# Nanobody design against a bacterial DUF2218 domain-containing protein

A lysine, met by a tryptophan and its flanking aspartates in the starting nanobody, was the most distinctive residue of this largely helical site on a bacterial DUF2218 domain-containing protein. All structures and outcomes described here were computed predictions, plausible but untested by experiment.

Target sequence: MTTVRADVRTDTPARWAKQLASHLGRKLTQEETPSGPQVVMDGEHGSARCLMDTTRPDVLRLEVEGSSPEVAERLTHVVGSHLERFGQKAGLVVEWHTP

Starting nanobody (VHH): QVQLQESGGGLVQPGGSLRLSCAASGFSISDNSMYWVRQAPEKGLEWVSTIQARSGSTYYKDSVKGRFTVSRDNAKNTLYLQMNSLKPEDAAQYYCATIRFEGDDWDEYRGQGTQVTVSS

Backbone model:
């Protein structure tokens, strides 16, 4: 099991999470959780999910967890690139860490 | 049409340096965030570094900060990873990768990789 996390500082975490989930849901399975939306990416050899945790008002916490390290890495880049594109004017920074 | 080809890997001793290259074709690297990932044998893929589209802002995994530098040459459409003070744990197959957008759609791209081996 692979877990990667990014804490993205923002005054509007729920807005970014909604935009991310809506756009990614065109190709990925979208789900709701008590902590915020998440998306699921399925691969040939496993899957990964990204939780967009909006429980804190000043940070969007992105958590990627997967049974396939390859799918988890792919999802990490897909989510990060989308958020950087959406948040370019707002200066959003997505740095991934192993917690 | 889109292609990424890594090169510059090899065998070095601990403390040594290597410069990896990623030649891109079919798109402009300045318009896409580019990243380096790596995979050691029997291990998962690990993000190493990102250089953002347009701004060129760079980000690094904590364990490589201060040792690795990602850069690009837009005229040559080539991404680089300068790796200094190499450690045995840096040994891996290194890949460059990107996500390309067409309107509201997107596709993933990754090269075939180049091997970095660190041994005394």
């Amino acid at each position: 099991m692979t877990t990667v996390r990014a804490d993205v500082r923002t005054d509007t975490p729920a807005r970014w999470a909604k935009q991310l989930a809506s756009h990614l849901g065109r190709k990925l399975t979208q789900e709701e959780t008590p902590s915020g939306p998440q998306v699921v990416m399925d691969g040939e050899h496993g899957s990964a999910r990204c939780l967009m945790d909006t429980t804190r008002p000043d940070v969007l916490r992105l958590e990627v967890e997967g049974s396939s390290p390859e799918v988890a890495e792919r999802l990490t880049h897909v989510v990060g690139s989308h958020l950087e594109r959406f948040g370019q004017k707002a200066g959003l920074v997505v740095e991934w860490h192993t917690p | 049409q889109v292609q990424l080809q890594e090169s510059g890997g090899g065998l070095v001793q601990p403390g040594g340096s290597l410069r990896l290259s990623c030649a891109a074709s079919g798109f402009s690297i300045s318009d896409n965030s580019m990243y380096w990932v790596r995979q050691a044998p029997e291990k998962g893929l690990e993000w190493v570094s990102t250089i953002q589209a347009r701004s060129g802002s760079t980000y690094y995994k904590d364990s490589v900060k201060g040792r690795f530098t990602v850069s690009r040459d837009n005229a040559k459409n080539t991404l680089y990873l300068q790796m200094n003070s190499l450690k045995p744990e840096d040994a891996a197959q290194y890949y460059c990768a990107t996500i390309r957008f067409e309107g509201d759609d997107w596709d993933e791209y990754r090269g075939q990789g180049t091997q970095v081996t660190v041994s005394s």

Residues were numbered sequentially along each chain, not by an antibody scheme, which made that lysine Lys27. At the start, the binder's CDR3 lay against the target's helical stretches around Lys27 and His82, while CDR1, CDR2 and the framework reached target Glu70, His77, Glu84 and Glu95. Each candidate was made from the working design, meaning the best so far, and compared with it. Every replacement was in the binder.

1. The replacement p.Asp105Trp removed a CDR3 aspartate that formed a salt bridge with target Lys27. It was predicted to be severely damaging and was discarded. The complex could not be modelled reliably, so the new contacts were unknown. Either the lost charge or the bulk of the indole could have been responsible.

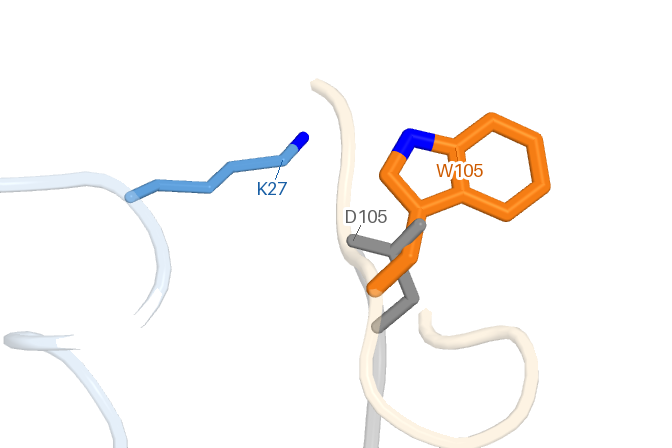
Close-up of p.Asp105Trp beside target Lys27, with the old side chain in gray, the new one in orange and the target residue in blue. Each close-up shows one of several predicted models, with close polar atoms joined by dashes; the text follows the consensus of the predictions, so the two can differ.

2. At the same position, p.Asp105Asn exchanged the carboxylate paired with target Lys27 for a neutral amide of similar size. This was predicted to be tolerated, without gain, so the aspartate stayed. Asn105 only grazed the lysine. The salt bridge therefore seemed dispensable, and size became the likelier explanation for the tryptophan result.

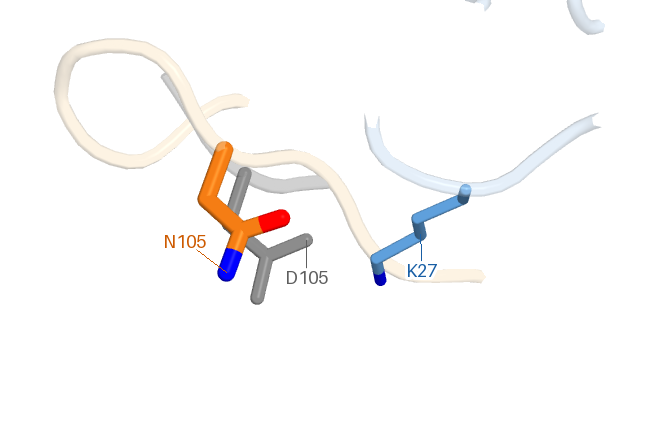
Close-up of p.Asp105Asn beside target Lys27.

3. In CDR2, p.Tyr59Val replaced a ring that rested against target Glu95. The candidate came out behind in the prediction and was dropped. No dependable binding arrangement emerged, but a short, branched valine probably could not reach the surface that the tyrosine had covered.

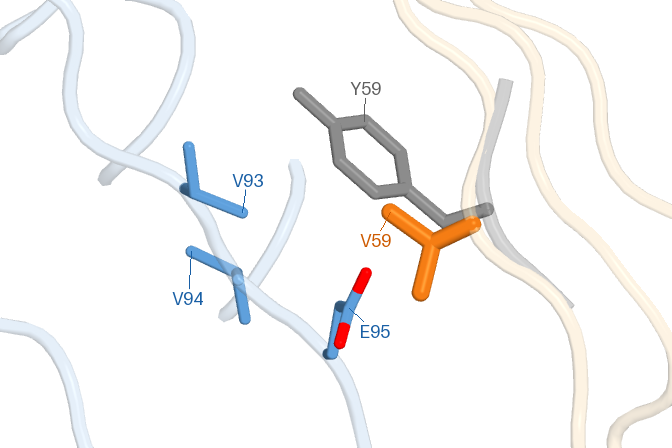
The p.Tyr59Val variant laid onto the earlier design's pose, with target Val93, Val94 and Glu95.

4. This candidate combined p.Asp105Gln and p.Trp106Tyr in CDR3. Asp105 had paired with target Lys27. Trp106 had nestled among target Leu24, Lys27, Val78 and His82, hydrogen-bonding to His82 and, through its backbone, to Lys27. The pair was expected to reduce affinity sharply and was not kept. The binder's placement became uncertain. A smaller ring may have underfilled the tryptophan's niche, although the effects of the two replacements could not be separated.

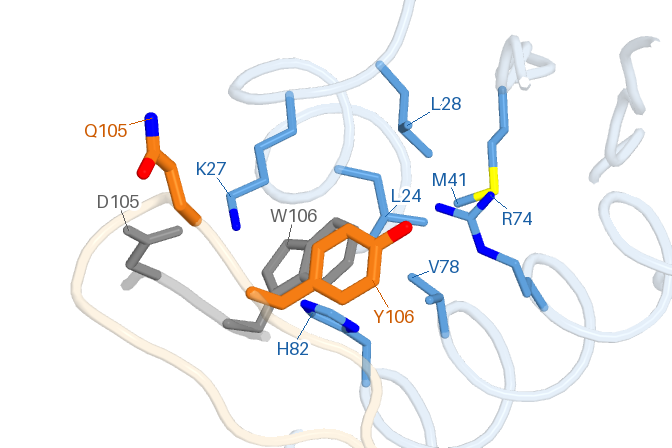
The variant carrying p.Asp105Gln and p.Trp106Tyr laid onto the earlier design's pose, with target residues including Leu24, Lys27, Val78 and His82.

5. With p.Glu108Thr, CDR3 gave up a glutamate that formed a salt bridge with target Arg74. The change was predicted to diminish binding, and the glutamate was retained. Thr108 still lay against the arginine, which suggested that simple contact was no substitute for a complementary charge there.

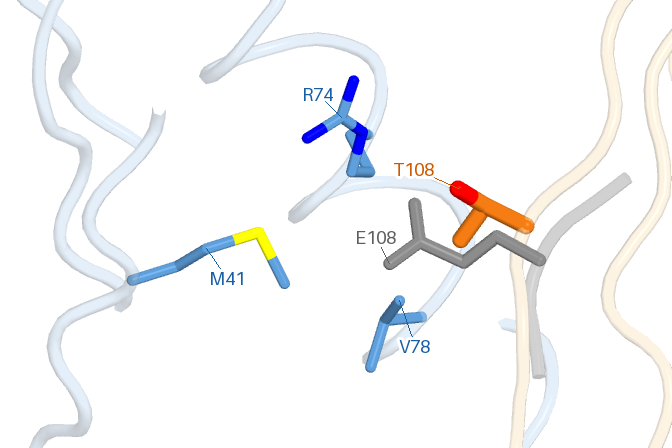
Close-up of p.Glu108Thr with target Met41, Arg74 and Val78.

6. The replacement p.Trp106Asp put a small acid in place of the CDR3 indole lodged among target Leu24, Lys27, Val78 and His82. It came out far behind in the prediction and was set aside. There was no trustworthy structure to inspect. Aspartate presumably left this partly nonpolar niche empty, and any attraction to the lysine did not compensate.

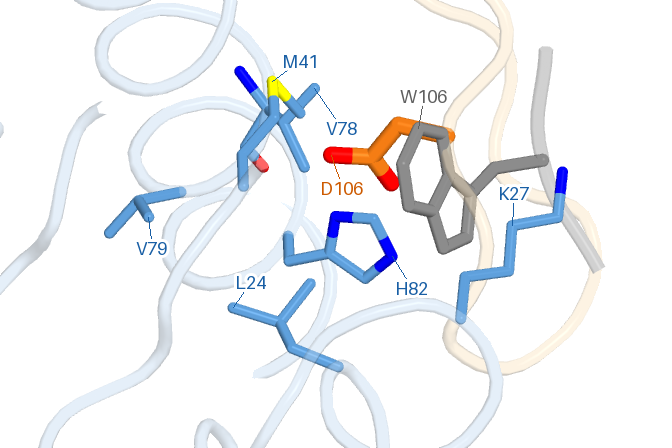
The p.Trp106Asp variant laid onto the earlier design's pose, with target residues including Leu24, Lys27, Val78 and His82.

7. Near the start of CDR3, p.Ile99Tyr changed a side chain that sat against target His77, Val78 and Ser81. Predicted binding fell steeply, so isoleucine remained. The model could not place this binder with confidence. A long, rigid ring may have been too large for the space against the helix.

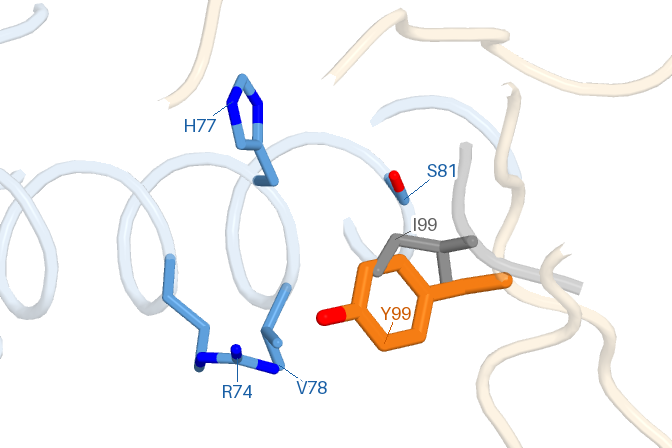
Close-up of p.Ile99Tyr with target Arg74, His77, Val78 and Ser81.

8. The same isoleucine, in contact with target His77, Val78 and Ser81, became tryptophan in p.Ile99Trp. This was predicted to be highly damaging and was rejected. Again no reliable complex resulted. Together, the two aromatic replacements suggested a tight space suited to a compact aliphatic side chain.

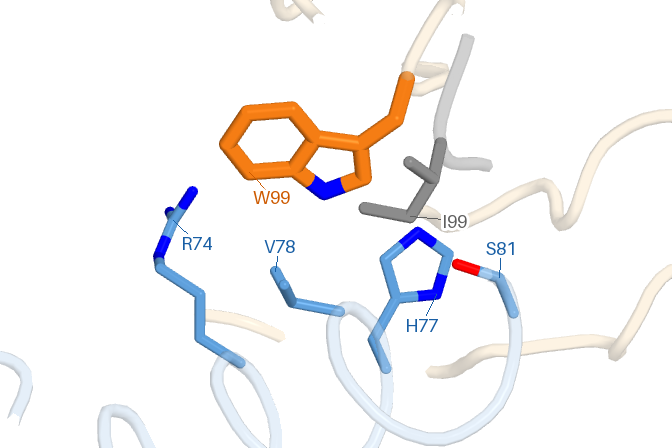
Close-up of p.Ile99Trp with target Arg74, His77, Val78 and Ser81.

9. Two replacements came together: p.Tyr35Gln in CDR1, where the ring leaned on target His77, and p.Asp107Asn in CDR3, where the acid formed a salt bridge with target Lys27. The candidate was expected to enhance affinity and became the working design. Gln35 still touched His77, and Asn107 held Lys27 by a hydrogen bond. Target Glu70 gained a backbone hydrogen bond from binder Trp47 and a salt bridge from binder Lys61, and binder Ser57 hydrogen-bonded to target Glu95. The backbone of binder Gly103 lost its bond to target Arg85. These scattered changes suggested that the nanobody had settled differently, but neither replacement could be credited alone.

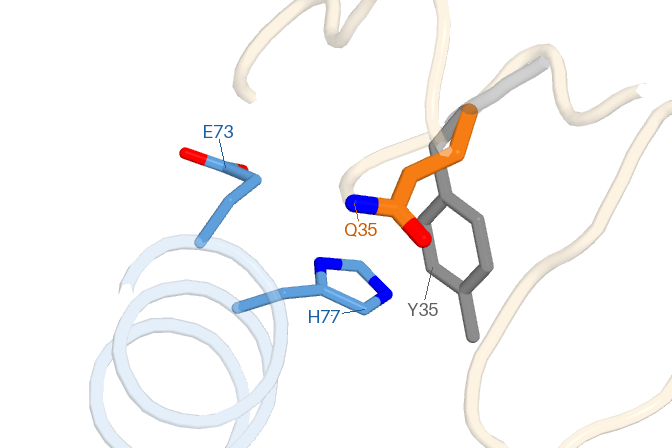
Close-up of p.Tyr35Gln with target Glu73 and His77, the old binder laid onto the new pose.

10. The replacement p.Asp104Arg reversed the charge of a CDR3 residue that lay against target Arg26 and hydrogen-bonded to it through the backbone. The prediction was essentially level, and the working design stood. Arg104 kept the backbone bond, touched target His23 and hydrogen-bonded to target Ser22. An interaction made through the main chain may explain why the side chain mattered so little.

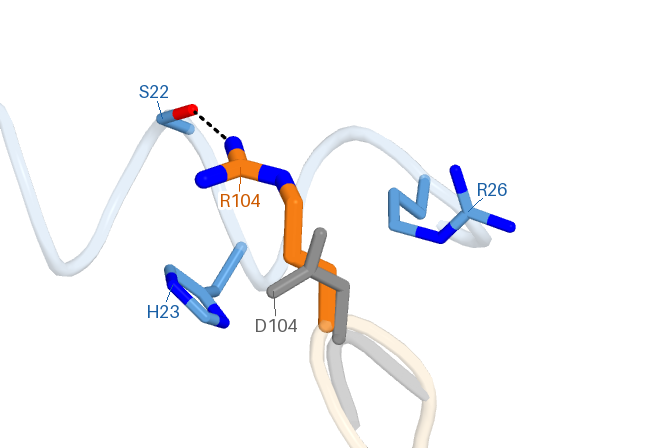
Close-up of p.Asp104Arg with target Ser22, His23 and Arg26.

11. In p.Phe101Glu, an acid replaced the CDR3 ring that covered target Ser81, His82 and Arg85. A large loss of affinity was predicted, and phenylalanine was kept. The modelled arrangement was too uncertain to show contacts. Although glutamate could in principle pair with the arginine, this patch appeared to need the broad, nonpolar face of a ring.

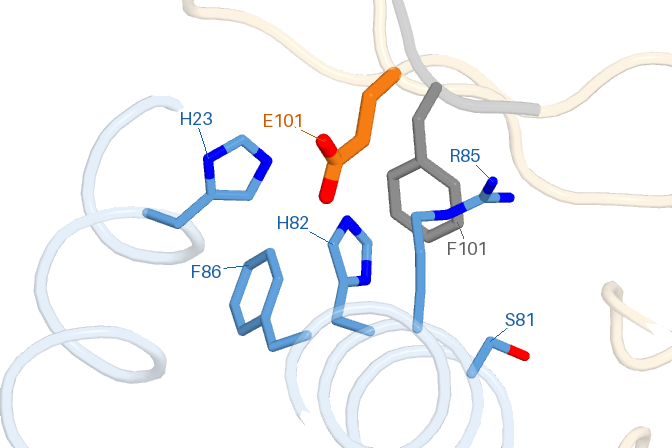
Close-up of p.Phe101Glu with target His23, Ser81, His82, Arg85 and Phe86.

12. CDR2 received p.Thr50Tyr and p.Ser57Lys, at positions that hydrogen-bonded to target Glu73 and Glu95, respectively. The combination was predicted to diminish binding and went no further. Neither new side chain made lasting contact with the target. Binder Gln35 gained a hydrogen bond to target His77, but binder Trp47 and Lys61 lost their bonds to target Glu70, and binder Ile99 left target Ser81. One or both larger residues probably disturbed a fit that the short hydroxyl side chains had allowed.

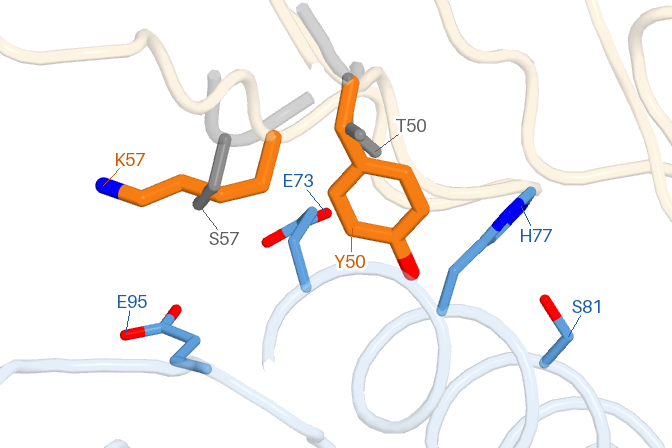
Close-up of p.Thr50Tyr and p.Ser57Lys with target Glu73, His77, Ser81 and Glu95.

13. The replacement p.Arg100Val altered a CDR3 residue that had no persistent contact with the target. It was predicted to be advantageous and was carried into the working design. Valine did not engage the target either, and binder Ile99 lost its contact with target Ser81, so the contacts did not explain the gain. One possibility was that a β-branched residue steadied the loop between Ile99 and Phe101.

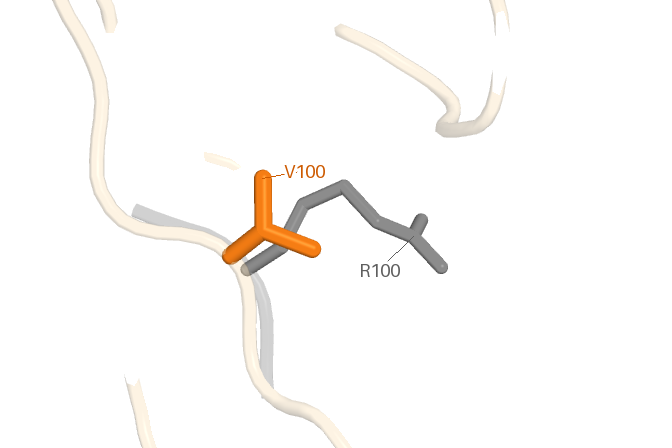
Close-up of p.Arg100Val, with no target residue near enough to be drawn.

14. This candidate joined p.Phe101Glu with p.Asp104Val in CDR3. Phe101 had rested on target Ser81, His82 and Arg85, whereas Asp104 now only brushed target His23 and Arg26. The pair came out far behind in the prediction and was abandoned. No credible complex was obtained. The glutamate had been similarly damaging alone in candidate 11 and could account for the result, leaving the valine's effect unknown.

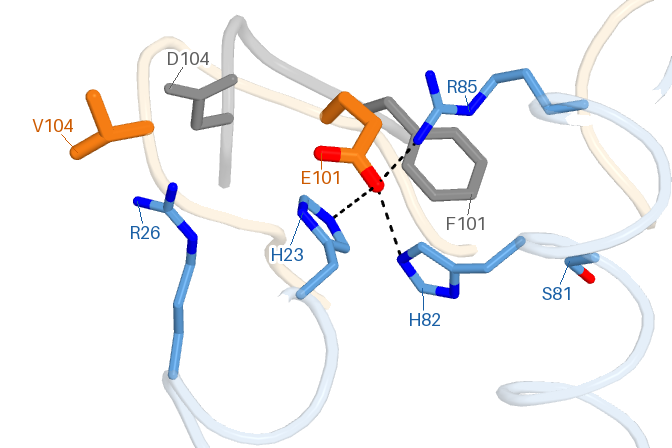
Close-up of p.Phe101Glu and p.Asp104Val with target His23, Arg26, Ser81, His82 and Arg85.

15. On the design containing Val100, p.Asp104Arg replaced the aspartate that lightly touched target His23 and Arg26. It was predicted to be tolerated but offered no advantage and was not adopted. Arg104 sat close to the like charge of target Arg26. Solvent exposure and side-chain flexibility may have softened the repulsion.

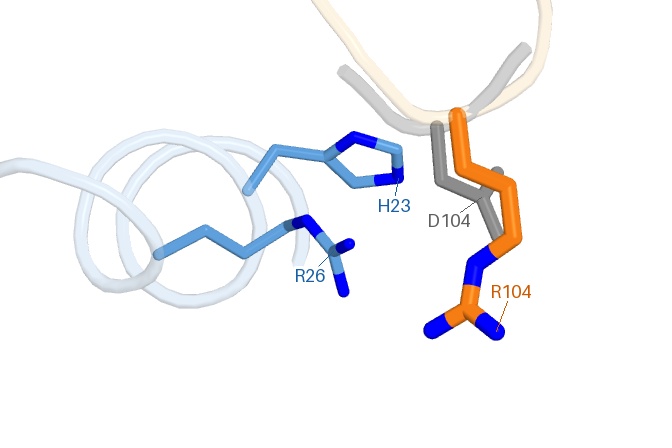
Close-up of p.Asp104Arg with target His23 and Arg26.

16. In CDR2, p.Gln52Tyr replaced a glutamine that lay against target Glu84 and hydrogen-bonded both to it and to the backbone of target Val94. The change was predicted to boost binding and joined the working design. Tyr52 fitted against target Gly80, Glu84 and Trp96, with hydrogen bonds to Trp96 and the backbone of target Thr76. Nearby, binder Arg54 and Ser55 gained backbone hydrogen bonds to Glu84, and Arg54 also bonded to target Gln88. Glycine leaves room on a helix surface, and the ring probably filled it while presenting its hydroxyl to polar partners.

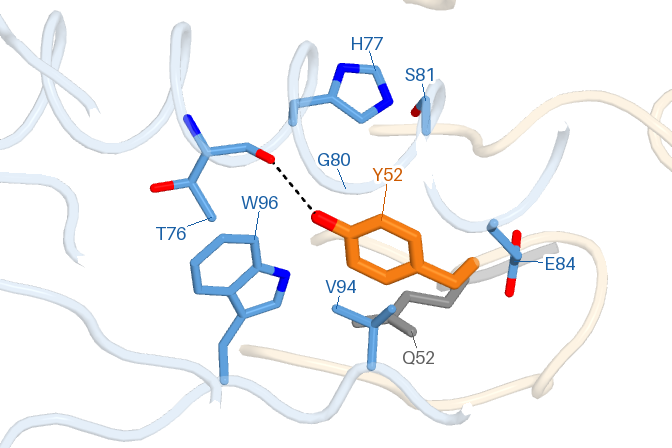
Close-up of p.Gln52Tyr with target residues including Thr76, Gly80, Glu84, Val94 and Trp96.

17. With p.Phe101Thr, a small, neutral residue took the place of the CDR3 ring over target Ser81, His82 and Arg85. This was expected to reduce affinity, and the working design was left unchanged. Thr101 made only glancing contact with target His23, His82 and Arg85. Binder Lys61 gained a salt bridge to target Glu70 and binder Trp106 reached His23, while binder Asn107 lost its hydrogen bond to target Lys27. As with glutamate, the likely cost was the ring's packing surface.

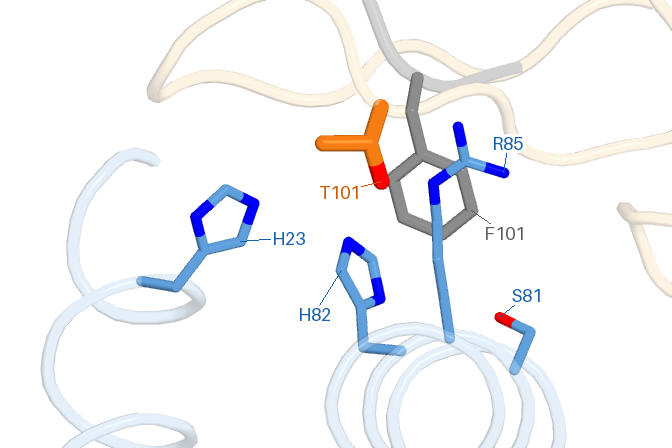
Close-up of p.Phe101Thr with target His23, Ser81, His82 and Arg85.

18. On the design containing Tyr52, p.Asp104Arg removed an aspartate that lay against target Arg26, with both a salt bridge and a backbone hydrogen bond to it. The candidate came out about even in the prediction, so aspartate stayed. Arg104 preserved only the backbone bond, again suggesting that charge at this position contributed little.

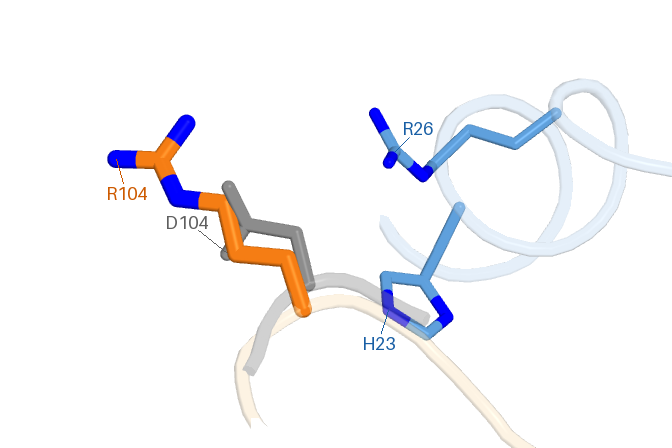
Close-up of p.Asp104Arg beside target His23 and Arg26.

The best design overall was candidate 16, which carried p.Tyr35Gln, p.Gln52Tyr, p.Arg100Val and p.Asp107Asn. It came out far ahead of the starting nanobody in the prediction, and its interface was modelled with confidence.

Final nanobody: QVQLQESGGGLVQPGGSLRLSCAASGFSISDNSMQWVRQAPEKGLEWVSTIYARSGSTYYKDSVKGRFTVSRDNAKNTLYLQMNSLKPEDAAQYYCATIVFEGDDWNEYRGQGTQVTVSS

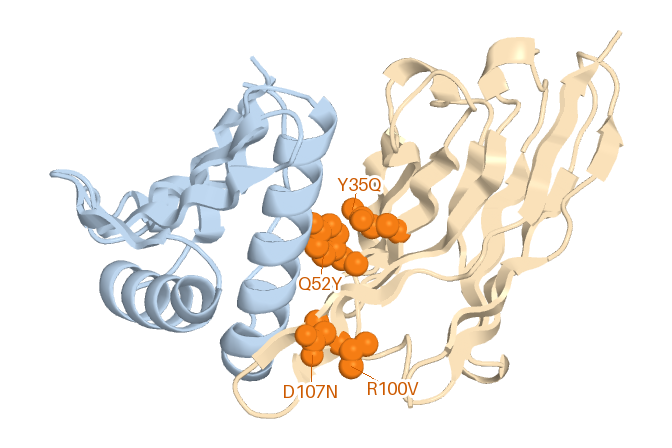
The whole final complex, with the target in pale blue, the binder in pale orange and the side chains that differ from the start as orange spheres.

For this target, the predictions favored a binder built around well-fitted rings and a compact aliphatic residue. Binder Trp106 occupied the niche formed by target Leu24, Lys27, Val78 and His82, and Phe101 covered target Ser81, His82 and Arg85. Tyr52 lay over target Gly80 beside Trp96, and Ile99 fitted against target His77 and Val78.

Around that core, the predictions favored an acid at binder position 108 facing target Arg74, tyrosine at 59, and the small polar pair Thr50 and Ser57. Gln35 and Asn107 were favored together, and valine was preferred to arginine at 100 despite making no steady contact. Salt bridges were not equally valuable, since binder position 104 accepted arginine and 105 accepted asparagine. The changes to avoid, as predicted, were large aromatics at 99, tryptophan at 105, small or acidic residues in place of the rings at 101 and 106, and shortening Tyr59 to valine or Glu108 to threonine.